User: How does this minibinder sit on its target, a response regulator receiver domain-containing protein from Salinimicrobium?

Target: MKTNRELEILIVEDDLIISRLHKFSLKGALKNDIKIVGNGREALSYLDEVAEEKQKILVLLDLNMPVMNGWDFLEACHTRPYANQLVVMVVTSSLFRHDNKRALDYPRVMGFYSKPLRKEHIPQILEHPEVAPLIS

Starting design: DNYGFGLTDEEYKELAEFLVDEMLENGGKMIYVSEYVTITLEFKDGKYIFTNEYVKEEFDTIDELVDRAAEALKTLLVFMEELQQQ

Co-folded model of the target and the binder:
């Protein structure tokens, strides 16, 4: 059994059902443990606590959340010591045509997907060069 | 087996059980709000109650509430998947 200390998987999504749908979809493809948090503040607090113990953190990020939205999260994590450990895949229901371009302008945002995430997109996410070597 | 986003009937029950457990932990009431529906689950006066925009249904057992919530979640997720495919 491989340890999952090298890769952390974090779902940042306030919808209680969608977050668990995404977890089910990921667990069909990997055995790494998956953490769910409901807003950007919880995400930052969690990452501040655990990031030093990981090589990479795969983040599935919704943009529209209460307390601290995904845009605020992206701005805050950009200046963190662990910024380059993050591989962010935005998963959001935003229909604004410029949100894709804006999100992808953040250096660590590596993908943009419609919420809920479809199973057919999971292989694309997990095959990213910074993620694939660390999948259990 | 595939009833929206690849979930099985058992996985829909797991999602429903999560909401029902939240109801129990929140003093007998849970309101799930999504972009498309609002579902209220309650335990009140010895009855388990499912409410949405169209119906209010009462049950004697928690398993009946779980089954009803699972049906509603299946309907929701199938609808959402169909919208993505348009």
């Amino acid at each position: 059994m491989k340890t999952n200390r090298e890769l952390e998987i974090l779902i940042v999504e306030d919808d209680l059902i969608i977050s668990r749908l995404h977890k089910f979809s990921l667990k069909g493809a990997l055995k790494n443990d998956i953490k769910i948090v409901g807003n950007g503040r919880e995400a930052l607090s969690y990452l501040d606590e655990v990031a030093e113990e990981k090589q990479k953190i795969l983040v599935l990020l919704d943009l529209n959340m209460p307390v601290m939205n995904g845009w605020d999260f992206l701005e805050a994590c950009h200046t963190r010591p662990y910024a380059n450990q993050l591989v962010v895949m935005v998963v959001t229901s935003s229909l604004f045509r410029h949100d894709n371009k804006r999100a992808l302008d953040y250096p660590r945002v590596m993908g943009f997907y419609s919420k809920p995430l479809r199973k057919e997109h999971i292989p694309q996410i997990l095959e990213h060069p910074e993620v694939a070597p660390l999948i259990s | 087996d595939n009833y929206g986003f690849g979930l099985t009937d058992e996985e829909y029950k797991e999602l429903a059980e999560f909401l029902v457990d939240e109801m129990l932990e929140n003093g007998g009431k849970m309101i799930y709000v999504s972009e498309y529906v609002t579902i209220t689950l309650e335990f009140k006066d010895g009855k388990y109650i499912f409410t949405n925009e169209y119906v209010k249904e009462e049950f004697d057992t928690i398993d009946e509430l779980v089954d009803r919530a699972a049906e509603a979640l299946k309907t929701l997720l199938v609808f959402m998947e169909e919208l993505q495919q348009q």

Model: All complexes here are computer models, so every outcome is a prediction rather than a measurement. The binder's first helix lays Leu15, Phe18 and Leu19 against a target helix bearing Leu16, Ile17, Arg20 and Phe24. Its second helix covers target Ile18 and Leu21 and reaches the target's Lys115–Arg118 loop.

User: What do Phe18→Glu and Gln84→Asp do?

Model: The mutant ranks far lower than the start, our running best. Glu18 only grazes target Arg20, where the ring covered both it and Leu16. In the second helix, Asp84 forms a salt bridge with target Arg118 but loses hydrogen bonds to the target's backbone.

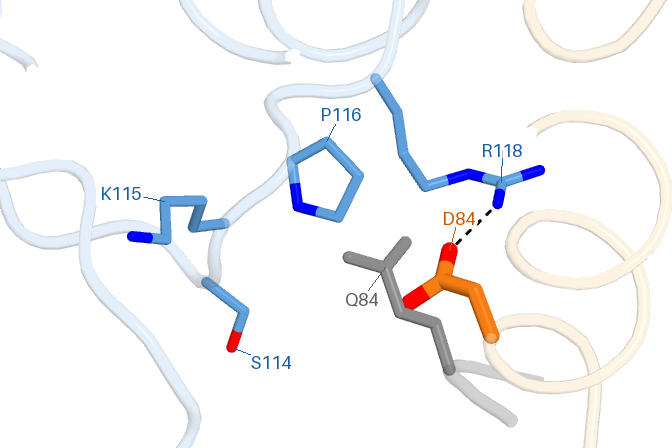
Gln84→Asp, old side chain gray and new orange, with target Ser114, Lys115, Pro116 and Arg118 in blue. These views use one predicted model apiece and draw its polar contacts as dashes; some don't hold up in repeat predictions, and the text doesn't count them.

User: And Glu10→Lys?

Model: It ranks about level. Neither side chain at this first-helix position steadily touches the target, which probably makes the charge reversal harmless.

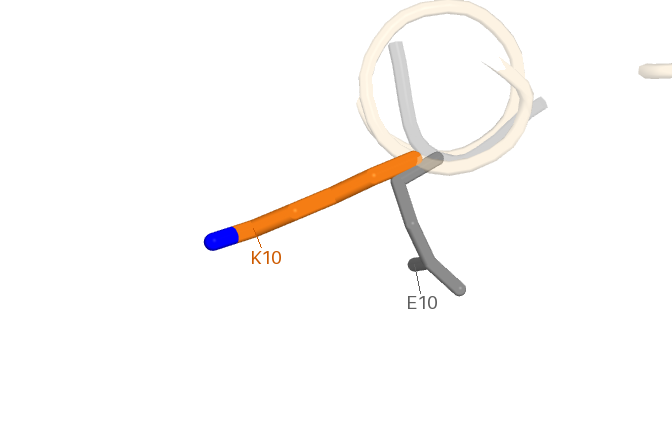
Glu10→Lys, with no target residue near enough to draw.

User: How about Phe5→Leu with Met80→Leu?

Model: The ranking hardly moves. In the binder's opening loop, Leu5 keeps target Leu21 and Pro116 but releases Arg118. In the second helix, Leu80 keeps target Pro116 but not Ile18. Leucine seems to preserve enough nonpolar contact.

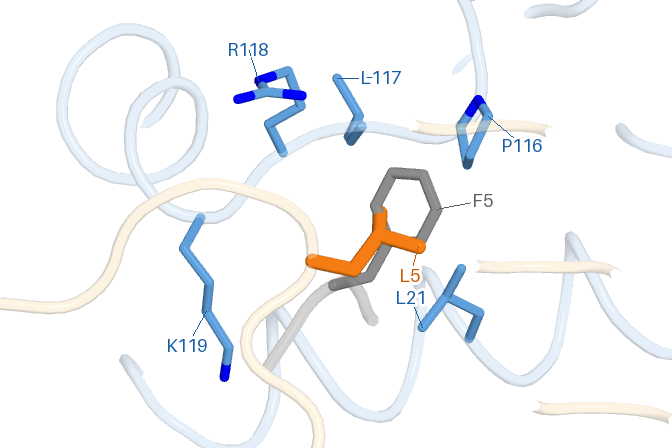
Phe5→Leu beside target Leu21, Pro116 and Arg118.

User: Gly6→Asn with Phe18→Asp?

Model: This pair ranks far lower. Asn6 retains the loop's backbone hydrogen bond to target Lys119, while short, charged Asp18 leaves target Leu16 and Arg20. Binder Leu15 and Leu19 also lose target Ile17, suggesting a loosened first helix.

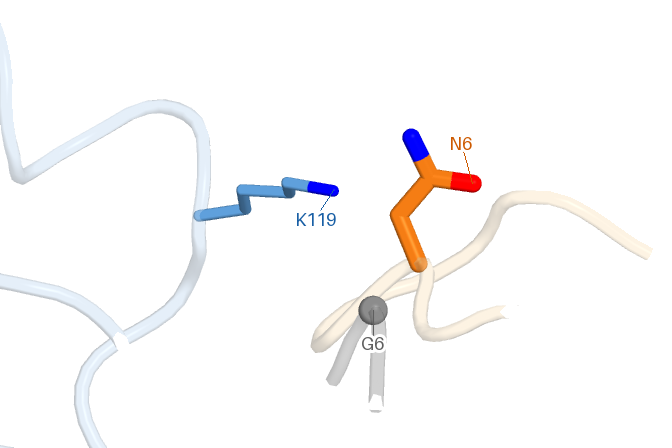
Gly6→Asn beside target Lys119.

User: What does Leu19→Ile do?

Model: It ranks lower. The side chain moves from target Ile17 to Arg20, and the opening loop loses contacts while the first helix gains others. Branching nearer the backbone may alter how that helix sits.

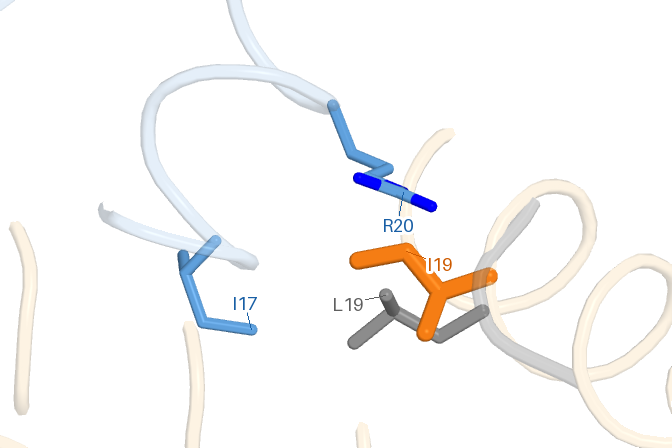
Leu19→Ile with target Ile17 and Arg20, the old binder overlaid on the new pose.

User: Gly6→Gln and Phe18→Tyr?

Model: Together they rank lower. Gln6 keeps the backbone bond to target Lys119, and Tyr18 still covers target Leu16 and Arg20, so local contacts explain little. Elsewhere, binder Leu7 loses target Phe24, and binder Gln84 its bond to target Lys115.

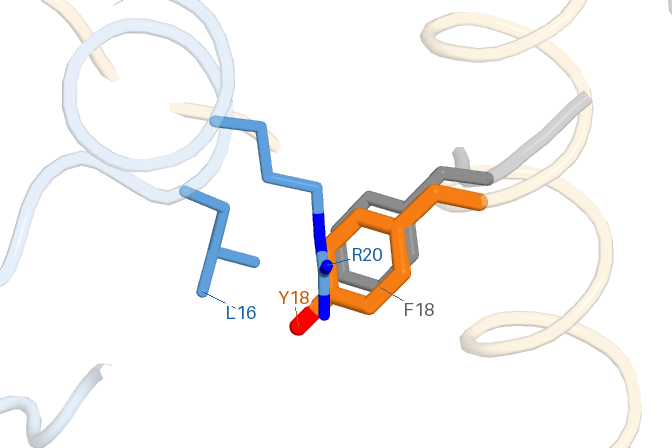
Phe18→Tyr against target Leu16 and Arg20.

User: What about Phe5→Ala with Gln84→Asp?

Model: Its rank is essentially unchanged. Ala5 gives up the ring's contacts, while Asp84 hydrogen-bonds to target Ser114 and pairs with Arg118. The binder shifts, bringing its Glu35 to target Lys115 and its Tyr36 to target Ser93 and Leu95, perhaps offsetting the losses.

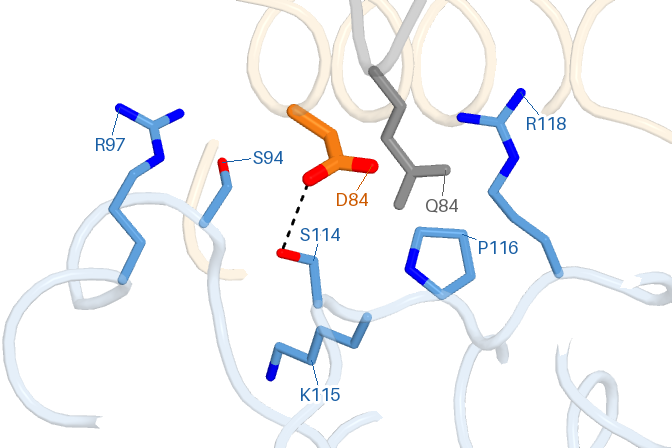
Gln84→Asp among target Ser114, Lys115, Pro116 and Arg118.

User: And Phe18→Tyr with Gln84→Asp?

Model: That combination ranks lower. Tyr18 hydrogen-bonds to target Arg20 but leaves Leu16. Asp84 trades glutamine's bonds to target Lys115, Pro116 and Arg118 for one to Ser114. Either mutation could be responsible.

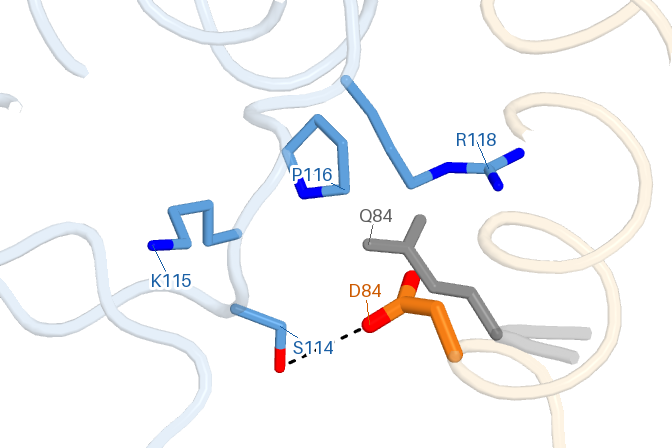
Gln84→Asp near target Ser114, Lys115, Pro116 and Arg118.

User: Leu15→Val plus Met30→Phe?

Model: The mutant ranks far lower. Val15 still touches target Arg20 and Phe24 but no longer Ile17, while Phe30, on the first strand, rests against target Leu16, which methionine only grazed. Valine's shorter reach and weaker helix preference may matter, though its effect isn't isolated.

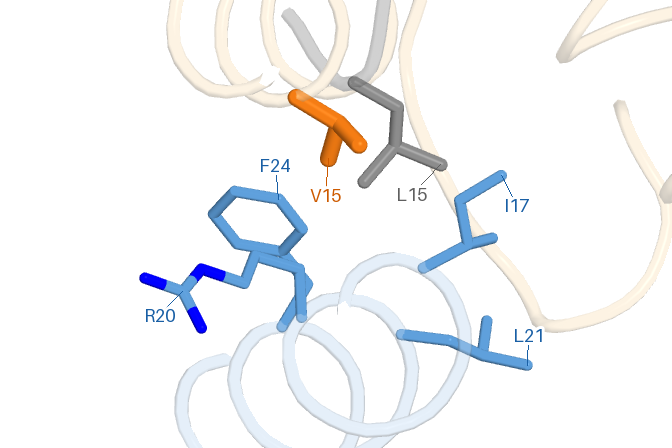
Leu15→Val facing target Ile17, Arg20, Leu21 and Phe24.

User: How does Leu19→Ile fare with Leu77→Phe?

Model: It ranks lower than the running best. In the second helix, Phe77 reaches target Ile17 as well as Leu21, but Ile19 again moves to target Arg20. The rearrangement resembles that of Ile19 alone, and the ring apparently cannot compensate.

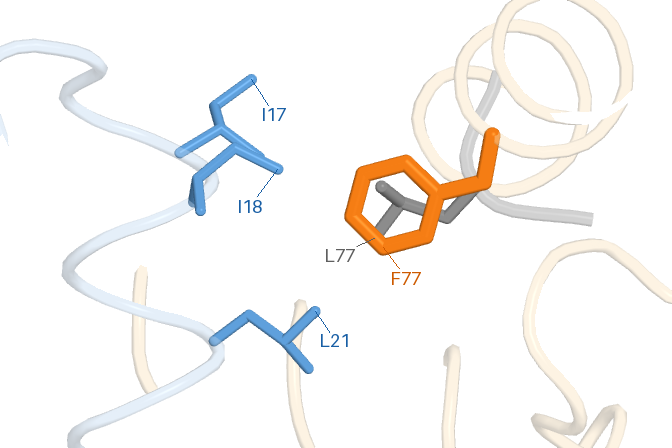
Leu77→Phe beside target Ile17, Ile18 and Leu21.

User: Phe5→Ala and Leu77→Glu?

Model: They rank far lower, and the pose is too uncertain to read contacts from. Both original residues touched target Leu21. Since Ala5 is tolerated in another pairing, a charge facing that nonpolar patch is the likelier cause.

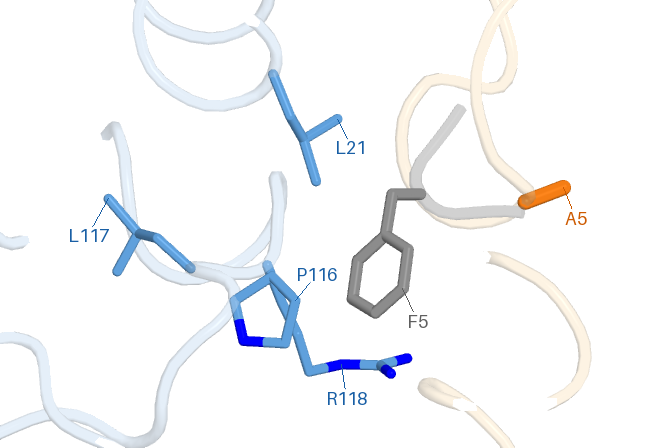
Phe5→Ala overlaid on the earlier pose, with target Leu21, Pro116 and Arg118.

User: What happens with Gly6→Tyr and Tyr32→Thr?

Model: The design ranks far lower. Tyr6 adds contact with target Leu117 and Arg118, but Thr32, on the first strand, loses the hydrogen bond to target Asp15, keeping only Ile17. The pose shifts, and binder Phe5 leaves target Leu21 and Pro116.

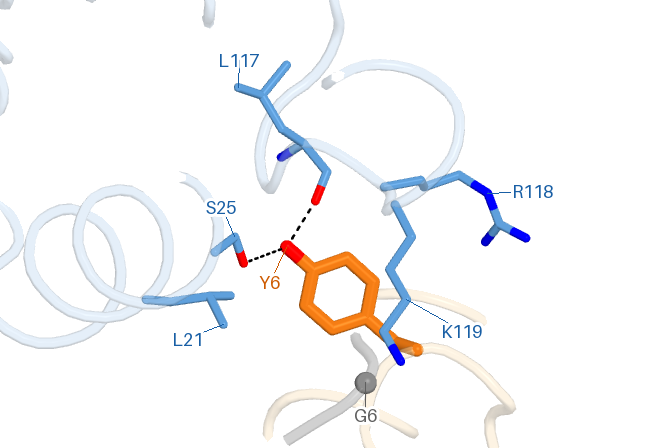
Gly6→Tyr near target Leu117, Arg118 and Lys119.

User: Glu14→Met?

Model: It comes out about even. Either side chain lies against target Phe24 from the first helix, so the charge seems dispensable, although binder Leu77 loses target Leu21.

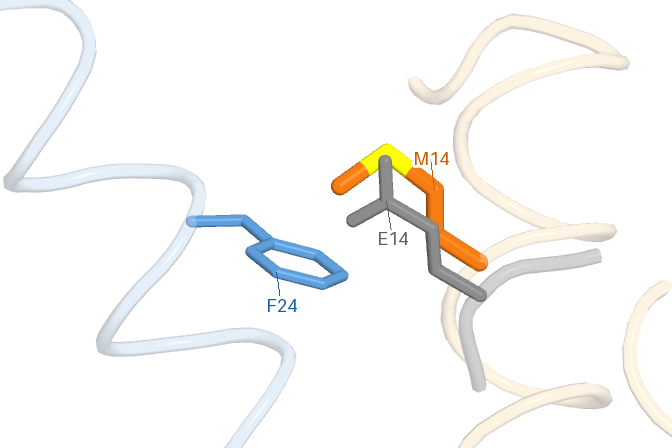
Glu14→Met against target Phe24.

User: And Phe5→Ala with Met80→Gln?

Model: This mutant ranks far lower. Ala5 only brushes target Pro116, and polar Gln80 scarcely reaches target Ile18 and Pro116, where methionine nestled. Uncovering that proline from both positions may be the cost.

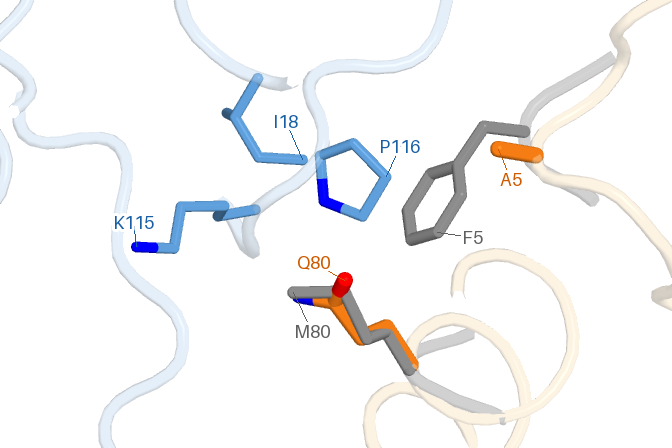
Phe5→Ala and Met80→Gln with target Ile18, Lys115 and Pro116, the old binder overlaid on the new pose.

User: Phe5→Met with Met80→Phe?

Model: It too ranks far lower. Met5 loses the ring's hold on target Leu21, Pro116 and Arg118, while Phe80 keeps target Ile18 and Pro116. Since Ala5 can be tolerated, these contacts don't fully explain the drop.

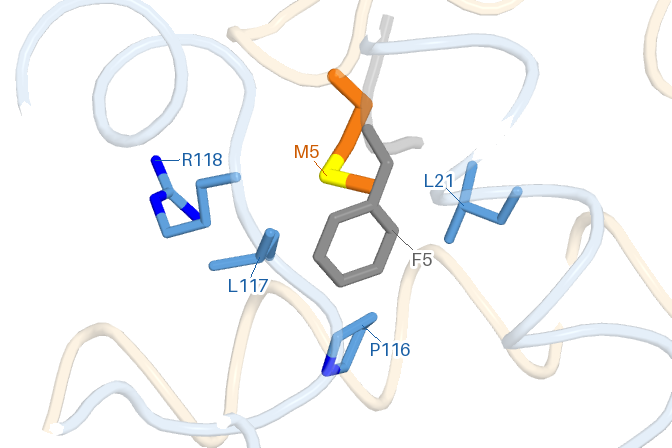
Phe5→Met near target Leu21, Pro116 and Arg118.

User: What about Phe18→Leu?

Model: The rank holds roughly steady. Leu18 loses target Leu16 but stays against Arg20, suggesting that a nonpolar side chain along the arginine can serve without being aromatic.

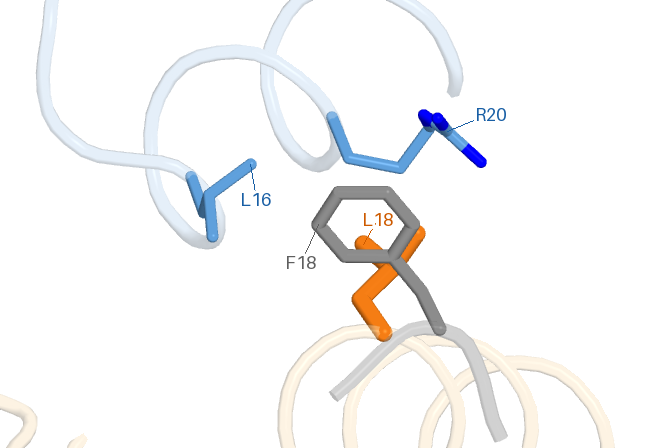
Phe18→Leu beside target Leu16 and Arg20.

User: Thr8→Asn with Met80→Tyr?

Model: The pair ranks higher, and both mutations enter the running best. Loop position 8 makes no lasting contact before or after. Tyr80 covers target Ile18 and Pro116, as methionine did. Binder Glu11, Leu15 and Phe18 gain target Lys119, Leu21 and Lys23 respectively, while the opening loop loses packing. Tyrosine may reseat the binder, but neither mutation is tested alone.

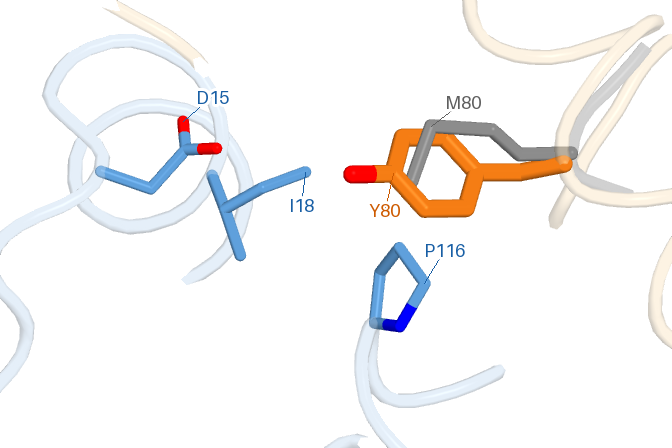
Met80→Tyr among target Asp15, Ile18 and Pro116.

User: On that design, what does Leu15→Phe do?

Model: It ranks higher and becomes the running best. Leucine here touched only target Leu21 and Phe24, whereas phenylalanine also reaches Ile17 and Arg20. The larger ring probably fills the surface between these helical turns more completely.

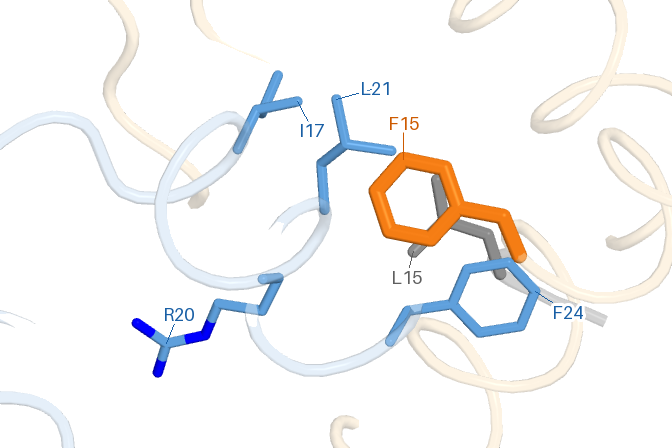
Leu15→Phe against target Ile17, Arg20, Leu21 and Phe24.

User: And Gly6→Ser?

Model: It ranks about the same and is not kept. Both residues merely graze target Lys119, and binder Phe5 loses its backbone hydrogen bond to that lysine at no evident cost.

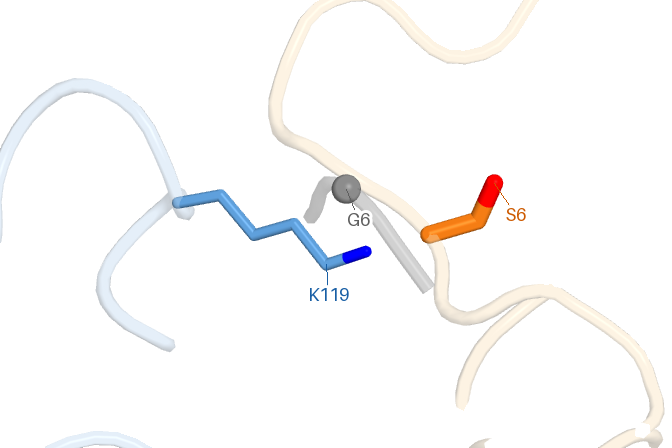
Gly6→Ser near target Lys119.

User: Which design is best overall?

Model: The one carrying Thr8→Asn, Leu15→Phe and Met80→Tyr ranks far higher than the start, with a confidently predicted interface.

Its sequence: DNYGFGLNDEEYKEFAEFLVDEMLENGGKMIYVSEYVTITLEFKDGKYIFTNEYVKEEFDTIDELVDRAAEALKTLLVFYEELQQQ

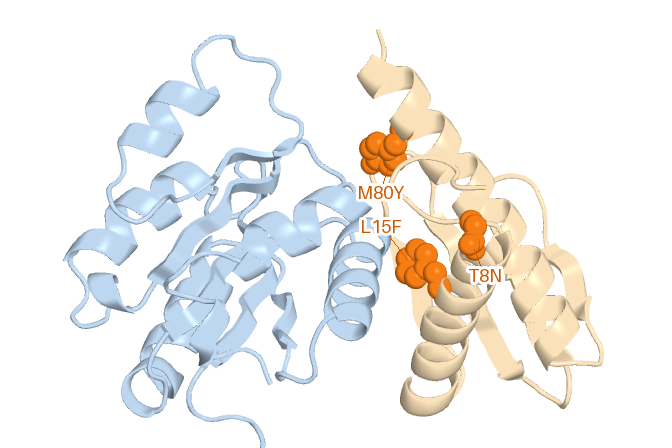
The final complex, target pale blue and binder pale orange, with mutated side chains as orange spheres.

User: So what does this target want from a binder?

Model: The predictions favor broad nonpolar cover of the target helix, most clearly through phenylalanine at binder position 15. They also favor phenylalanine or leucine at 18, leucine at 19 and 77, and tyrosine at 80 over target Ile18 and Pro116, at least alongside binder Asn8.

Polar contacts surround that core. Binder Glu11, Glu22 and Glu81 pair with target Lys119, Arg20 and Arg118 respectively, binder residues 33–35 hydrogen-bond to target Asp15 and Leu16, and binder Gln84 bonds to the backbone of target Lys115.

The predictions disfavor isoleucine at binder position 19. With less certainty, because the mutations come in pairs, they also argue against acids or tyrosine at 18, valine at 15, threonine at 32, glutamate at 77, and glutamine or phenylalanine at 80.